# A nanobody against a bacterial methylated-DNA–protein-cysteine methyltransferase: effects of interface edits

The target is methylated-DNA–protein-cysteine methyltransferase from Alteromonadaceae, a member of a family of DNA repair enzymes that take alkyl groups off damaged bases. The chain modelled here may be one domain of the protein.

Target sequence: MIYTGFVNSVQGPVKVEATDEGVTAIAFLSSDEAEQYNALGDEAYAHTHSCTNAITDEGCRQLKAYFDGQLQKFDLPLTPKGTVFQNQVWQALQQVKYGETASYLDIAKAIGNPKAVRAVGMANGRNPIAIVVPCHRIIGSNKTLTGYAGGLPRKQYLLNLEGAQGVLWS

The binder is a nanobody, a single antibody domain that meets its target mainly through three loops, CDR1, CDR2 and CDR3. Residues are numbered sequentially along each chain.

Starting design: QVQLVESGGALVQPGGSLRLSCAASGFTVSGEINRWYRQAPGKEREWVAGMSRSDGSTSYEDSVKGRFTISRDDARNTVYLQMNSLKPEDTAVYYCNVVALYGYWGQGTQVTVSS

Predicted complex (target, then binder):
């Protein structure tokens, strides 16, 4: 059974999906969904769209603390579905600490496949668990922002929230 | 013009106290995330203390808990770091950081704890 929870943020509302085993997805709502969320308000939207469990509740609590600047390390059971390669990449992403960045090459090296940079970039972009699996911390070798499923303004905000240094924002 | 200016860094003896100030201009610090970082020579910049956007609740790095206190004076638009029981390992350049739409940083103020 898939459970869902929602938490608002300064960058828009976020959905947390989980089973009884762990978190399977975290994503910002689409433009249309966010518009409905804002029209109804937090409580009414949650009442209509949520089917929560303990894992979604804790995920939302930690995300709220993260956006408040009070949480630097997530502690949630994660069960993303993906290929062996995708999961290797997503595991390596989790080693990039709060406020730090890494290049796609750094991640390719970390998984033992330094020539797989493009494939790492694709796996990074298909990360189903935004923020908690920190795909936003991966930037180009020239320290510039590259794609992000939630959009480059959100990627920039998350890096600023984390106090990341040396990122070129053009 | 947005600007953050730290002041109050000094040379102090171990066990001493010091208060750092971070004066903001061009925006209001209340309602934003307010933090202090420090950078010791040859080390990466590290987070020290924070004050949340939502309710002003505070948090601290384990090594400074009970010794340091972050606070804010909204009338003066200034963030403070009160540092007590200073140790040589607290020697660093201290930076204030405010996260609004963008992340803003001050220039830093030197704190040296030495006999």
């Amino acid at each position: 059974m898939i459970y869902t929870g929602f938490v608002n943020s300064v960058q828009g509302p976020v959905k947390v999906e989980a089973t009884d085993e762990g978190v399977t997805a975290i994503a910002f709502l689409s433009s249309d969904e966010a518009e409905q969320y804002n029209a109804l308000g937090d409580e009414a939207y949650a009442h209509t769209h949520s089917c929560t469990n303990a894992i979604t509740d804790e995920g939302c609590r930690q995300l709220k603390a993260y956006f408040d600047g009070q949480l630097q390390k997530f502690d949630l059971p994660l069960t993303p579905k993906g290929t062996v390669f995708q999961n290797q990449v997503w595991q390596a992403l989790q080693q990039v600490k709060y406020g730090e960045t890494a290049s796609y090459l750094d991640i390719a090296k970390a998984i033992g496949n330094p020539k797989a940079v493009r494939a790492v970039g694709m796996a990074n972009g298909r990360n189903p668990i935004a923020i908690v699996v920190p795909c936003h911390r991966i930037i180009g070798s020239n320290k510039t922002l590259t794609g992000y499923a939630g959009g480059l303004p959100r990627k920039q905000y998350l890096l600023n929230l984390e106090g990341a240094q040396g990122v070129l924002w053009s | 013009q947005v600007q953050l200016v730290e002041s109050g860094g000094a040379l102090v003896q171990p066990g001493g106290s010091l208060r750092l100030s971070c004066a903001a201009s061009g925006f209001t610090v209340s309602g934003e995330i307010n933090r202090w970082y420090r950078q010791a020579p040859g080390k990466e910049r590290e987070w020290v203390a924070g004050m949340s956007r939502s309710d002003g609740s505070t948090s601290y790095e384990d090594s400074v808990k009970g010794r340091f206190t972050i606070s804010r004076d909204d009338a003066r638009n200034t963030v403070y770091l009160q540092m007590n029981s200073l140790k040589p390992e607290d020697t660093a350049v201290y930076y204030c950081n405010v996260v609004a739409l963008y992340g803003y940083w001050g220039q830093g103020t030197q704190v040296t704890v030495s006999s």

Both the structures and the effects described below are computed from models of the interface, not measured in a laboratory.

In its modelled pose, the starting design sits on a patch made of helix and loop segments of the target. CDR2 lies over target Asp68 and Gln70. Its Arg53 packs on target Val10, hydrogen-bonds to target Tyr157 and pairs backbone to backbone with Asp68, while Ser54 also bonds to Asp68. In CDR1, Ile33 packs on target Asp68 and Gly69, and the side chain of Arg35 bonds to target Tyr98 and to the backbone of target Leu161. Val99 of CDR3 packs on target Tyr157, Asn160 and Leu161. At the framework edge, Arg45 bonds to target Gln165 and Trp105 packs on target Gly163 and Gln165. This design is the first running best.

## 1. Arg35Tyr and Ser52Thr

This variant combines Arg35Tyr in CDR1 with Ser52Thr in CDR2. Predicted affinity falls sharply, and the starting design remains the running best.

In the running best, Arg35 links to target Tyr98 and to the backbone of target Leu161, while Ser52 packs on target Asp68 and Gln70. The model cannot place the variant reliably, so its new contacts cannot be read. A likely reason is that tyrosine, with a single hydroxyl and no positive charge, is a poor replacement for arginine's two links. The threonine may also contribute, since the two edits are not separated.

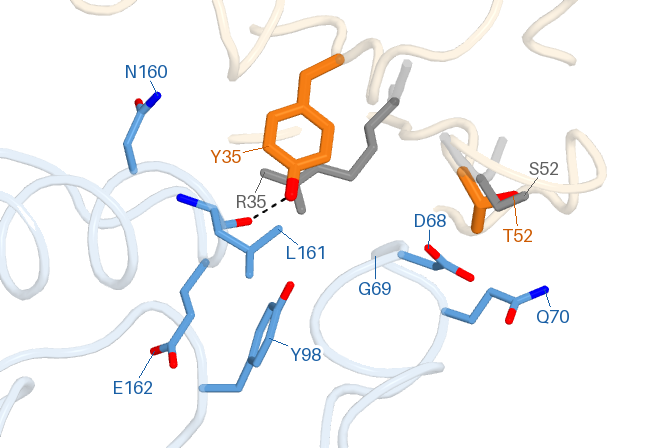
Close-up of Arg35Tyr and Ser52Thr, with the old side chains in gray, the new ones in orange and target residues in blue, including Asp68, Gln70, Tyr98 and Leu161. Each close-up shows one of several predicted models, with close polar atoms joined by dashes; the discussion ignores those that don't recur across predictions.

## 2. Ile33Leu and Arg53Met

Here Ile33Leu changes the CDR1 residue resting on target Asp68 and Gly69, and Arg53Met changes a CDR2 residue near target Val10 and Tyr157. The pair is predicted to impair binding severely, and the running best is unchanged.

Ile33Leu is a mild edit on paper, swapping one greasy side chain for another of the same size. Arg53Met is the more drastic, because methionine has no group to replace arginine's hydrogen bond to target Tyr157. That loss may explain part of the drop, but the binder's position is too uncertain in the model to show which edit matters more.

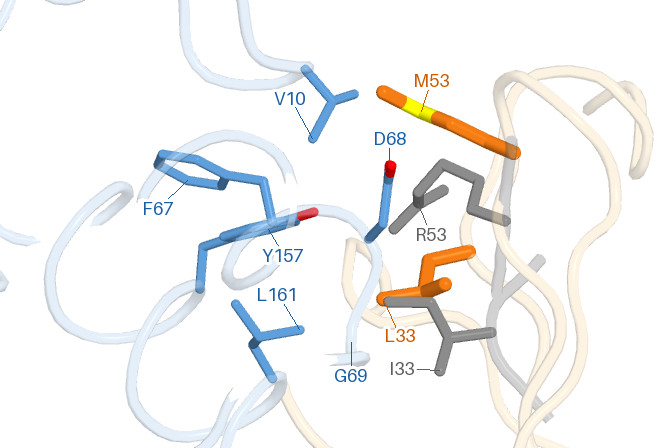
Close-up of Ile33Leu and Arg53Met, with target residues including Val10, Asp68, Gly69 and Tyr157.

## 3. Ile33Gln and Leu101Phe

Position 33 changes again, now as Ile33Gln, together with Leu101Phe in CDR3. Computed binding goes down by a large margin, and the starting design stays in place.

Ile33 packs on target Asp68 and Gly69, whereas Leu101 makes only slight contact with target Tyr157 and Asn160. Glutamine puts a polar end where a greasy side chain had been packed, which plausibly costs some of that fit. Phenylalanine is also much bulkier than leucine, and the model, which finds no dependable pose, leaves the two effects entangled.

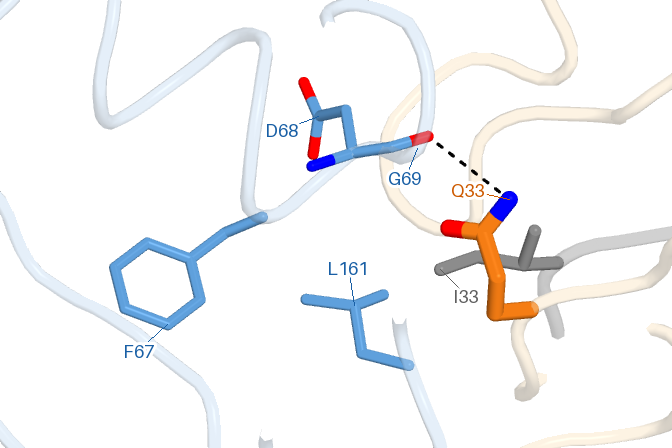
Close-up of Ile33Gln, with target residues Phe67, Asp68, Gly69 and Leu161.

## 4. Arg53Leu and Ser54Glu

Two neighbours in CDR2 change in this variant: Arg53Leu and Ser54Glu. Predicted binding is strongly reduced, and the running best stands.

Arg53 reaches target Val10 and Tyr157, and Ser54 hydrogen-bonds to target Asp68. Glutamate at position 54 would bring a negative charge towards the negative Asp68, and repulsion between the two is a reasonable suspect. Leucine also gives up arginine's polar link to Tyr157, so the fault cannot be pinned on either edit. Again, the modelled placement is not trustworthy enough to list new contacts.

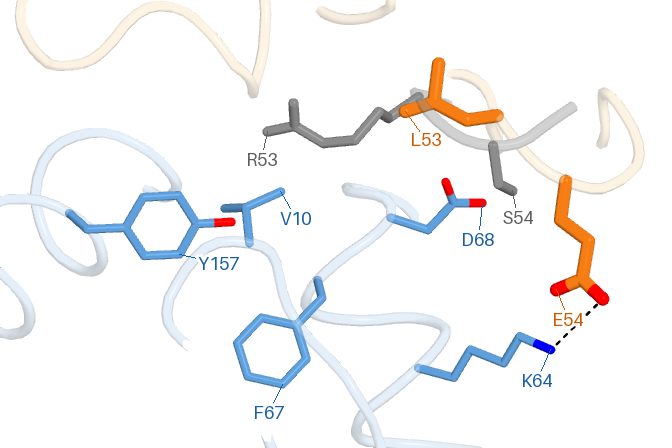
Close-up of Arg53Leu and Ser54Glu, with target residues including Val10, Asp68 and Tyr157.

## 5. Arg35Tyr and Leu101His

Arg35Tyr appears once more, this time beside Leu101His in CDR3. The combination is predicted to diminish binding greatly, and the starting design is still the running best.

Position 35 loses the arginine that bonds to target Tyr98 and to the backbone of target Leu161. Position 101 exchanges a greasy side chain, lightly touching target Tyr157 and Asn160, for a polar ring. Arg35Tyr has now come with a large predicted loss beside two different partners. This points towards tyrosine being unsuited to the site, though neither variant isolates it. The model offers no settled pose to examine.

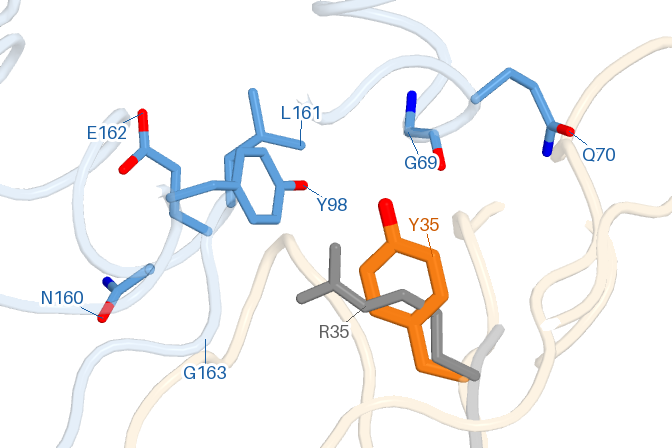
Close-up of Arg35Tyr, with the variant laid onto the earlier design's pose and target residues including Tyr98, Asn160, Leu161 and Glu162.

## 6. Arg53Leu and Ser54Thr

Arg53Leu returns, now paired with Ser54Thr, a gentler change at the position that bonds to target Asp68. Even so, predicted affinity drops steeply, and the running best does not change.

Threonine keeps the hydroxyl of serine and adds only a methyl group, so it could in principle still bond to Asp68. Leucine cannot replace arginine's hydrogen bond to target Tyr157, which makes the edit at 53 the likelier source of trouble. That remains an inference, since the binder's pose is once more unresolved.

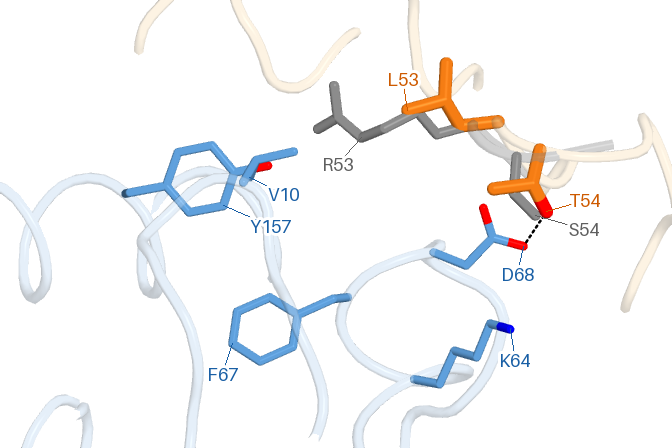
Close-up of Arg53Leu and Ser54Thr, with target residues including Val10, Asp68 and Tyr157.

## 7. Arg35Lys and Leu101Asn

This variant carries Arg35Lys in CDR1 and Leu101Asn in CDR3. Predicted binding is improved, and both edits are carried forward in a new running best.

Lys35 keeps both of arginine's links, to target Tyr98 and to the backbone of target Leu161. Asn101 touches target Tyr157 and Asn160 as lightly as leucine did. Elsewhere, the side chain of Tyr37 gains a bond to the backbone of target Glu162, and the backbone of Ser59 gains one to target Gln70, while Arg53 loses its backbone pairing with Asp68. Lysine probably suits the site because it retains a long, positively charged side chain. How much of the gain belongs to Asn101 is unknown.

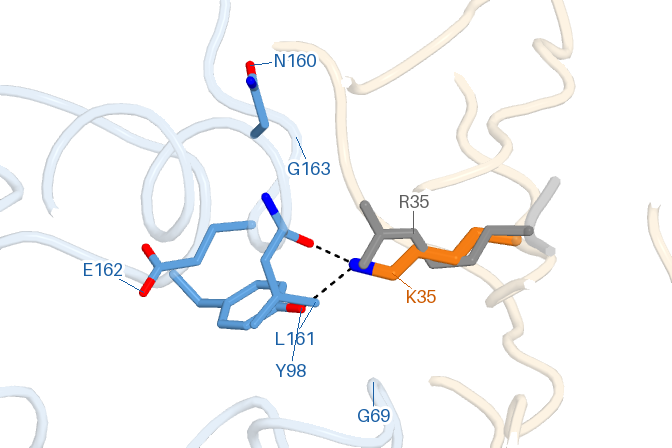
Close-up of Arg35Lys, with target residues including Tyr98, Leu161, Glu162 and Gly163.

## 8. Ser52Gly and Arg53Ser

Two adjacent CDR2 residues shrink: Ser52Gly and Arg53Ser. Predicted binding is essentially unchanged, so the edits are not kept and the running best remains the variant with Lys35 and Asn101.

Arg53 gives up its bond to target Tyr157, but Ser53 bonds to target Asp68 through both its backbone and its side chain. Against that, Ser54 loses its own bond to Asp68, and Gly52 has only a slight hold on the target where Ser52 packed on Gln70. The gains and losses may simply offset each other.

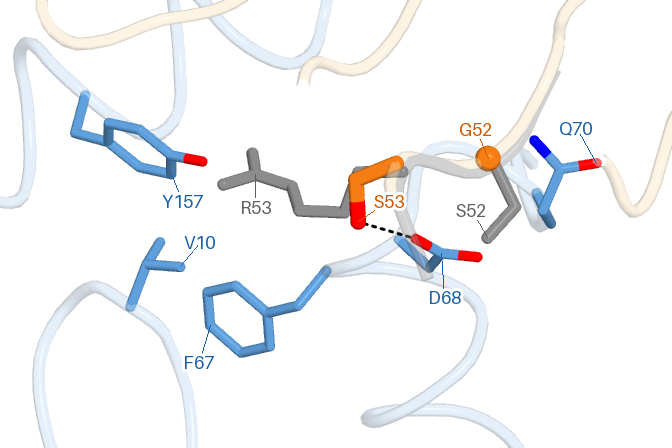
Close-up of Ser52Gly and Arg53Ser, with target residues including Val10, Asp68, Gln70 and Tyr157.

## 9. Ala100Arg and Tyr102Val

Both edits fall in CDR3: Ala100Arg introduces a long, charged side chain, and Tyr102Val removes an aromatic ring. The variant is predicted to boost binding, and it becomes the running best with both edits carried forward.

The contacts do little to explain this. Arg100 grazes target Tyr157 much as alanine did. Val102 keeps a light touch on target Asn160 and loses the one Tyr102 had with target Gln156. The improvement may come from something the contacts do not capture, and it cannot be divided between the two edits.

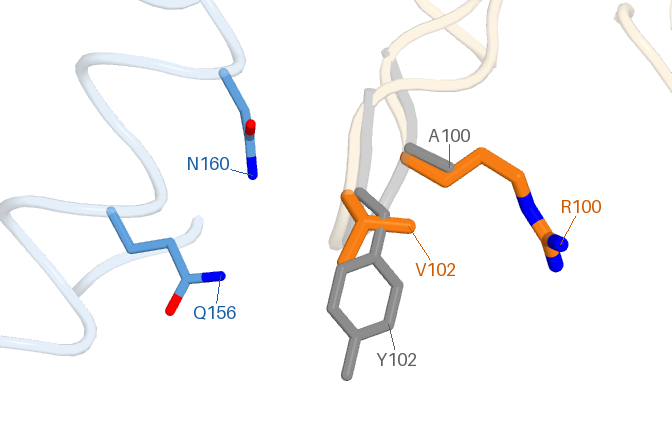
Close-up of Ala100Arg and Tyr102Val, with target residues Gln156 and Asn160.

## 10. Glu32Lys and Arg53Ser

Glu32Lys reverses a charge in CDR1, and Arg53Ser appears again in CDR2, this time without a change at Ser52. Computed binding goes up, and both edits enter the running best.

Neither Glu32 nor Lys32 holds a steady contact with the target. Ser53 swaps arginine's bond to target Tyr157 for backbone and side-chain bonds to target Asp68. In CDR3, Arg100 and Asn101 now pack on target Val10, and Asn101 also bonds to target Gln11, while Val99 loses its packing on target Leu161. The small, polar serine plausibly suits close contact with Asp68, but a share for Lys32 cannot be excluded.

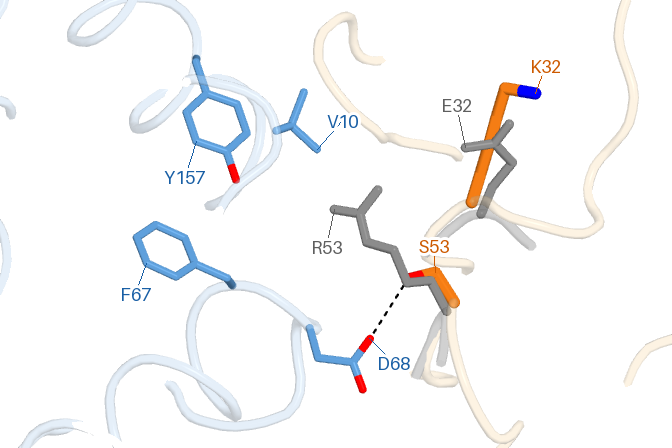
Close-up of Glu32Lys and Arg53Ser, with target residues Val10, Phe67, Asp68 and Tyr157.

## 11. Lys35Arg and Asn101Asp

Lys35Arg brings back the original residue in CDR1, and Asn101Asp gives CDR3 a negative charge. Predicted affinity falls heavily, and the running best keeps Lys35 and Asn101.

The listed contacts do not account for so large a drop. Arg35 still bonds to target Tyr98 and the backbone of Leu161, and adds the backbone of Asn160. Asp101 keeps asparagine's packing on target Val10, its bond to Gln11 and its backbone bond to Asn160. The visible losses are modest: Tyr37 no longer packs on target Gly163, nor Ser59 on target Gln70. Which edit does the harm stays open.

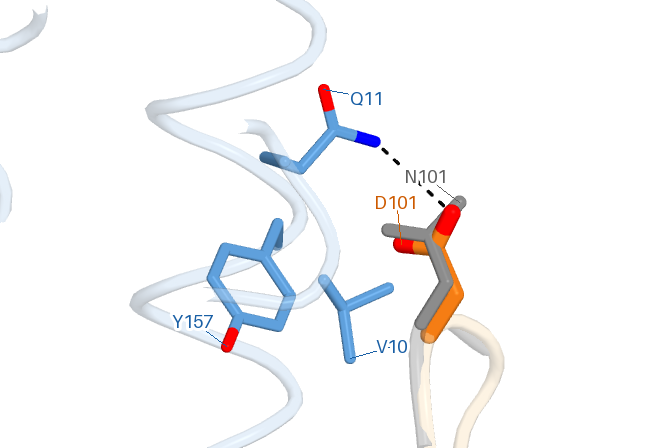
Close-up of Asn101Asp, with target residues Val10, Gln11 and Tyr157.

## 12. Ser57Tyr and Val102Leu

Ser57Tyr places a large aromatic ring in CDR2, near target Gln70, and Val102Leu slightly enlarges a CDR3 side chain. The variant is predicted to impair binding badly, and it is set aside.

Tyr57 does pack on Gln70, where serine made only a faint contact, and Leu102 touches target Asn160 as lightly as valine did. Around them, however, Ser54 loses its bond to target Asp68, Ser59 its packing on Gln70, and Arg100 its packing on target Val10. The bulk of tyrosine may disturb its neighbours, so that one new contact costs several others.

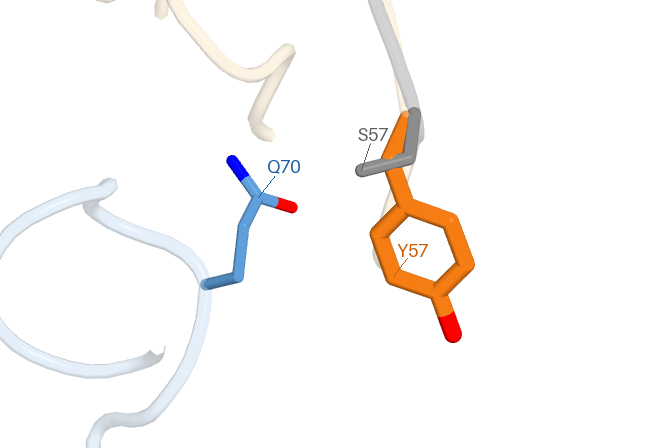
Close-up of Ser57Tyr, with target residue Gln70.

## 13. Lys35Leu and Ser57Thr

Lys35Leu takes the charge away from the CDR1 anchor, and Ser57Thr adds a methyl group in CDR2. Predicted binding is reduced by a wide margin, leaving the running best as it was.

Lys35 bonds to target Tyr98 and to the backbone of target Leu161. Leucine can form neither link, which is the most natural explanation. Ser57 only skims target Gln70, so threonine seems less likely to be decisive, although it is not cleared. The model does not settle on a credible pose.

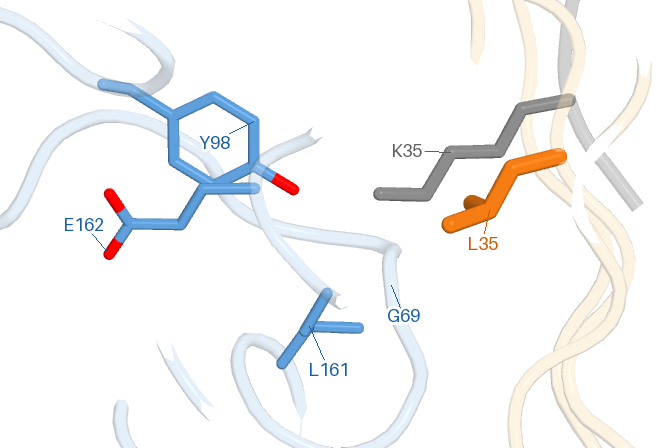
Close-up of Lys35Leu, with target residues Gly69, Tyr98, Leu161 and Glu162.

## 14. Gly50Ala and Ser54Ile

Both edits add greasy bulk to CDR2: a single methyl group with Gly50Ala, and a branched side chain with Ser54Ile. Predicted affinity rises, and the two edits join the running best.

Ser54 had hydrogen-bonded to target Asp68; Ile54 packs on that residue instead. Ala50 lightly touches target Gly69 and Gln70, where glycine reached only Gln70. The larger surface of isoleucine may more than repay the lost hydrogen bond, particularly as Ser53 still bonds to Asp68. Ala50 could also contribute.

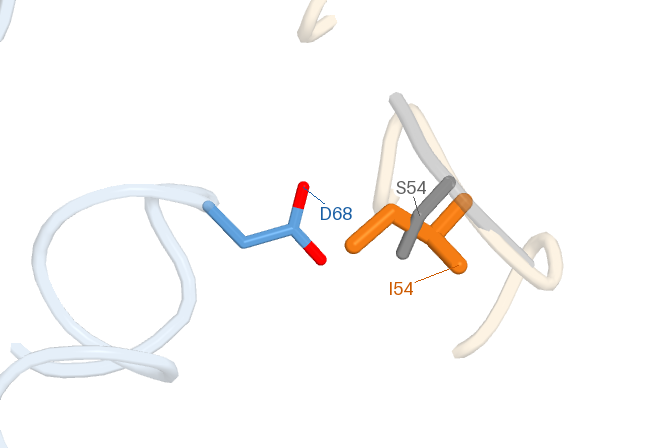
Close-up of Ser54Ile, with target residue Asp68.

## 15. Ala50Leu and Val99Gly

Ala50Leu enlarges position 50 further, while Val99Gly strips the side chain from a CDR3 residue. Computed binding goes down dramatically, and the running best holds.

Val99 packs on target Asn160 and Leu161, and glycine has no side chain with which to do so. That loss is a sufficient suspect, but leucine may also be too large for a spot where alanine sits lightly against target Gly69 and Gln70. With no reliable placement of the variant, the two explanations cannot be told apart.

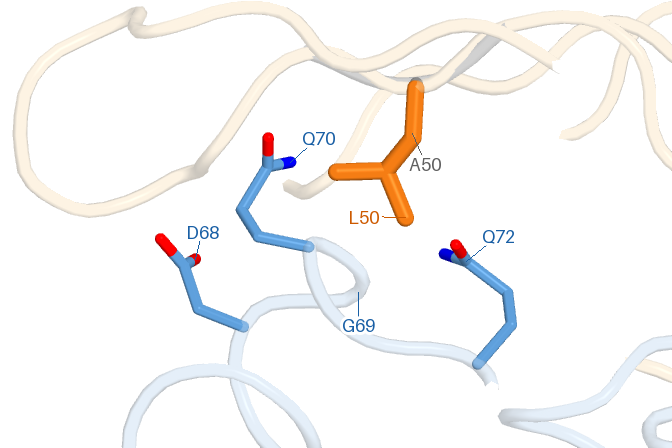
Close-up of Ala50Leu, with the variant laid onto the earlier design's pose and target residues Asp68, Gly69, Gln70 and Gln72.

## 16. Ser53Arg and Ile54Val

Ser53Arg returns the original arginine to CDR2, and Ile54Val trims its neighbour by one carbon. Predicted binding stays level, so the running best is retained.

Arg53 keeps the backbone bond to target Asp68 but loses the side-chain bond that serine made. Val54 only brushes Asp68, where isoleucine packed. These thinner contacts might suggest a loss, yet none is predicted, and the contacts do not show what compensates.

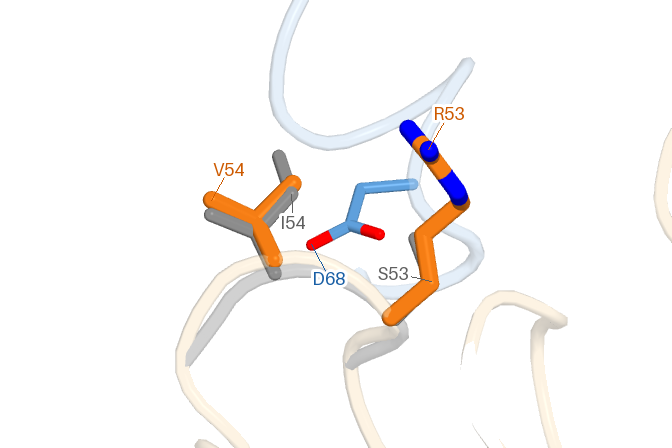
Close-up of Ser53Arg and Ile54Val, with target residue Asp68.

## The overall best design

The overall best is the variant from section 14. It differs from the starting design by Glu32Lys, Arg35Lys, Gly50Ala, Arg53Ser, Ser54Ile, Ala100Arg, Leu101Asn and Tyr102Val, and its predicted binding is far better.

Final design: QVQLVESGGALVQPGGSLRLSCAASGFTVSGKINKWYRQAPGKEREWVAAMSSIDGSTSYEDSVKGRFTISRDDARNTVYLQMNSLKPEDTAVYYCNVVRNVGYWGQGTQVTVSS

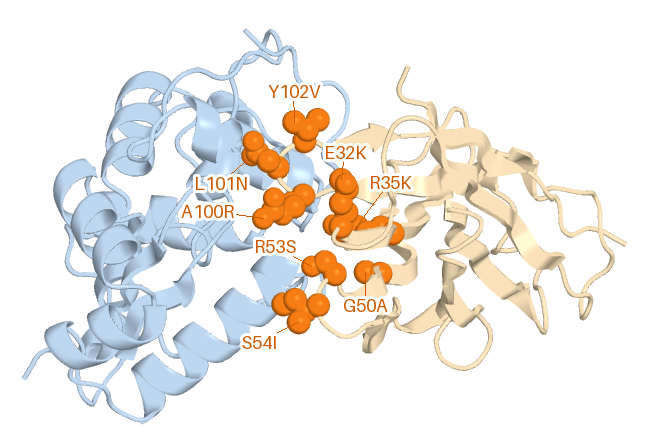
The whole final complex, with the target in pale blue, the binder in pale orange and the side chains that differ from the start as orange spheres.

## What this target wants from a binder

The predictions favor a binder that holds target Asp68 and Gln70 with CDR2, reaches target Tyr98 and Leu161 from CDR1, and covers target Val10, Gln11, Asn160 and Leu161 with CDR3.

Position 35 calls for a long, positively charged side chain that can hydrogen-bond. Lysine is in the best design, and arginine makes the same links, whereas tyrosine and leucine accompany large predicted losses. Position 33 appears to want its isoleucine, since leucine and glutamine both came with steep drops, though always beside another edit.

In CDR2, small or polar residues suit the ground near Asp68. Position 53 accepts serine or arginine, while leucine and methionine coincide with failure. Position 54 does well with isoleucine and tolerates valine; glutamate, which would face a negative charge, is best avoided. Alanine fits position 50, but leucine is doubtful. Position 57 is best left as serine, because both tyrosine and threonine appear in variants that fare much worse.

In CDR3, position 99 seems to need a greasy side chain such as valine, and position 101 favors asparagine over phenylalanine, histidine or aspartate. Arg100 and Val102 belong to the best design, but their separate worth is unproven. Most edits were made in pairs, so these preferences are leads rather than settled rules.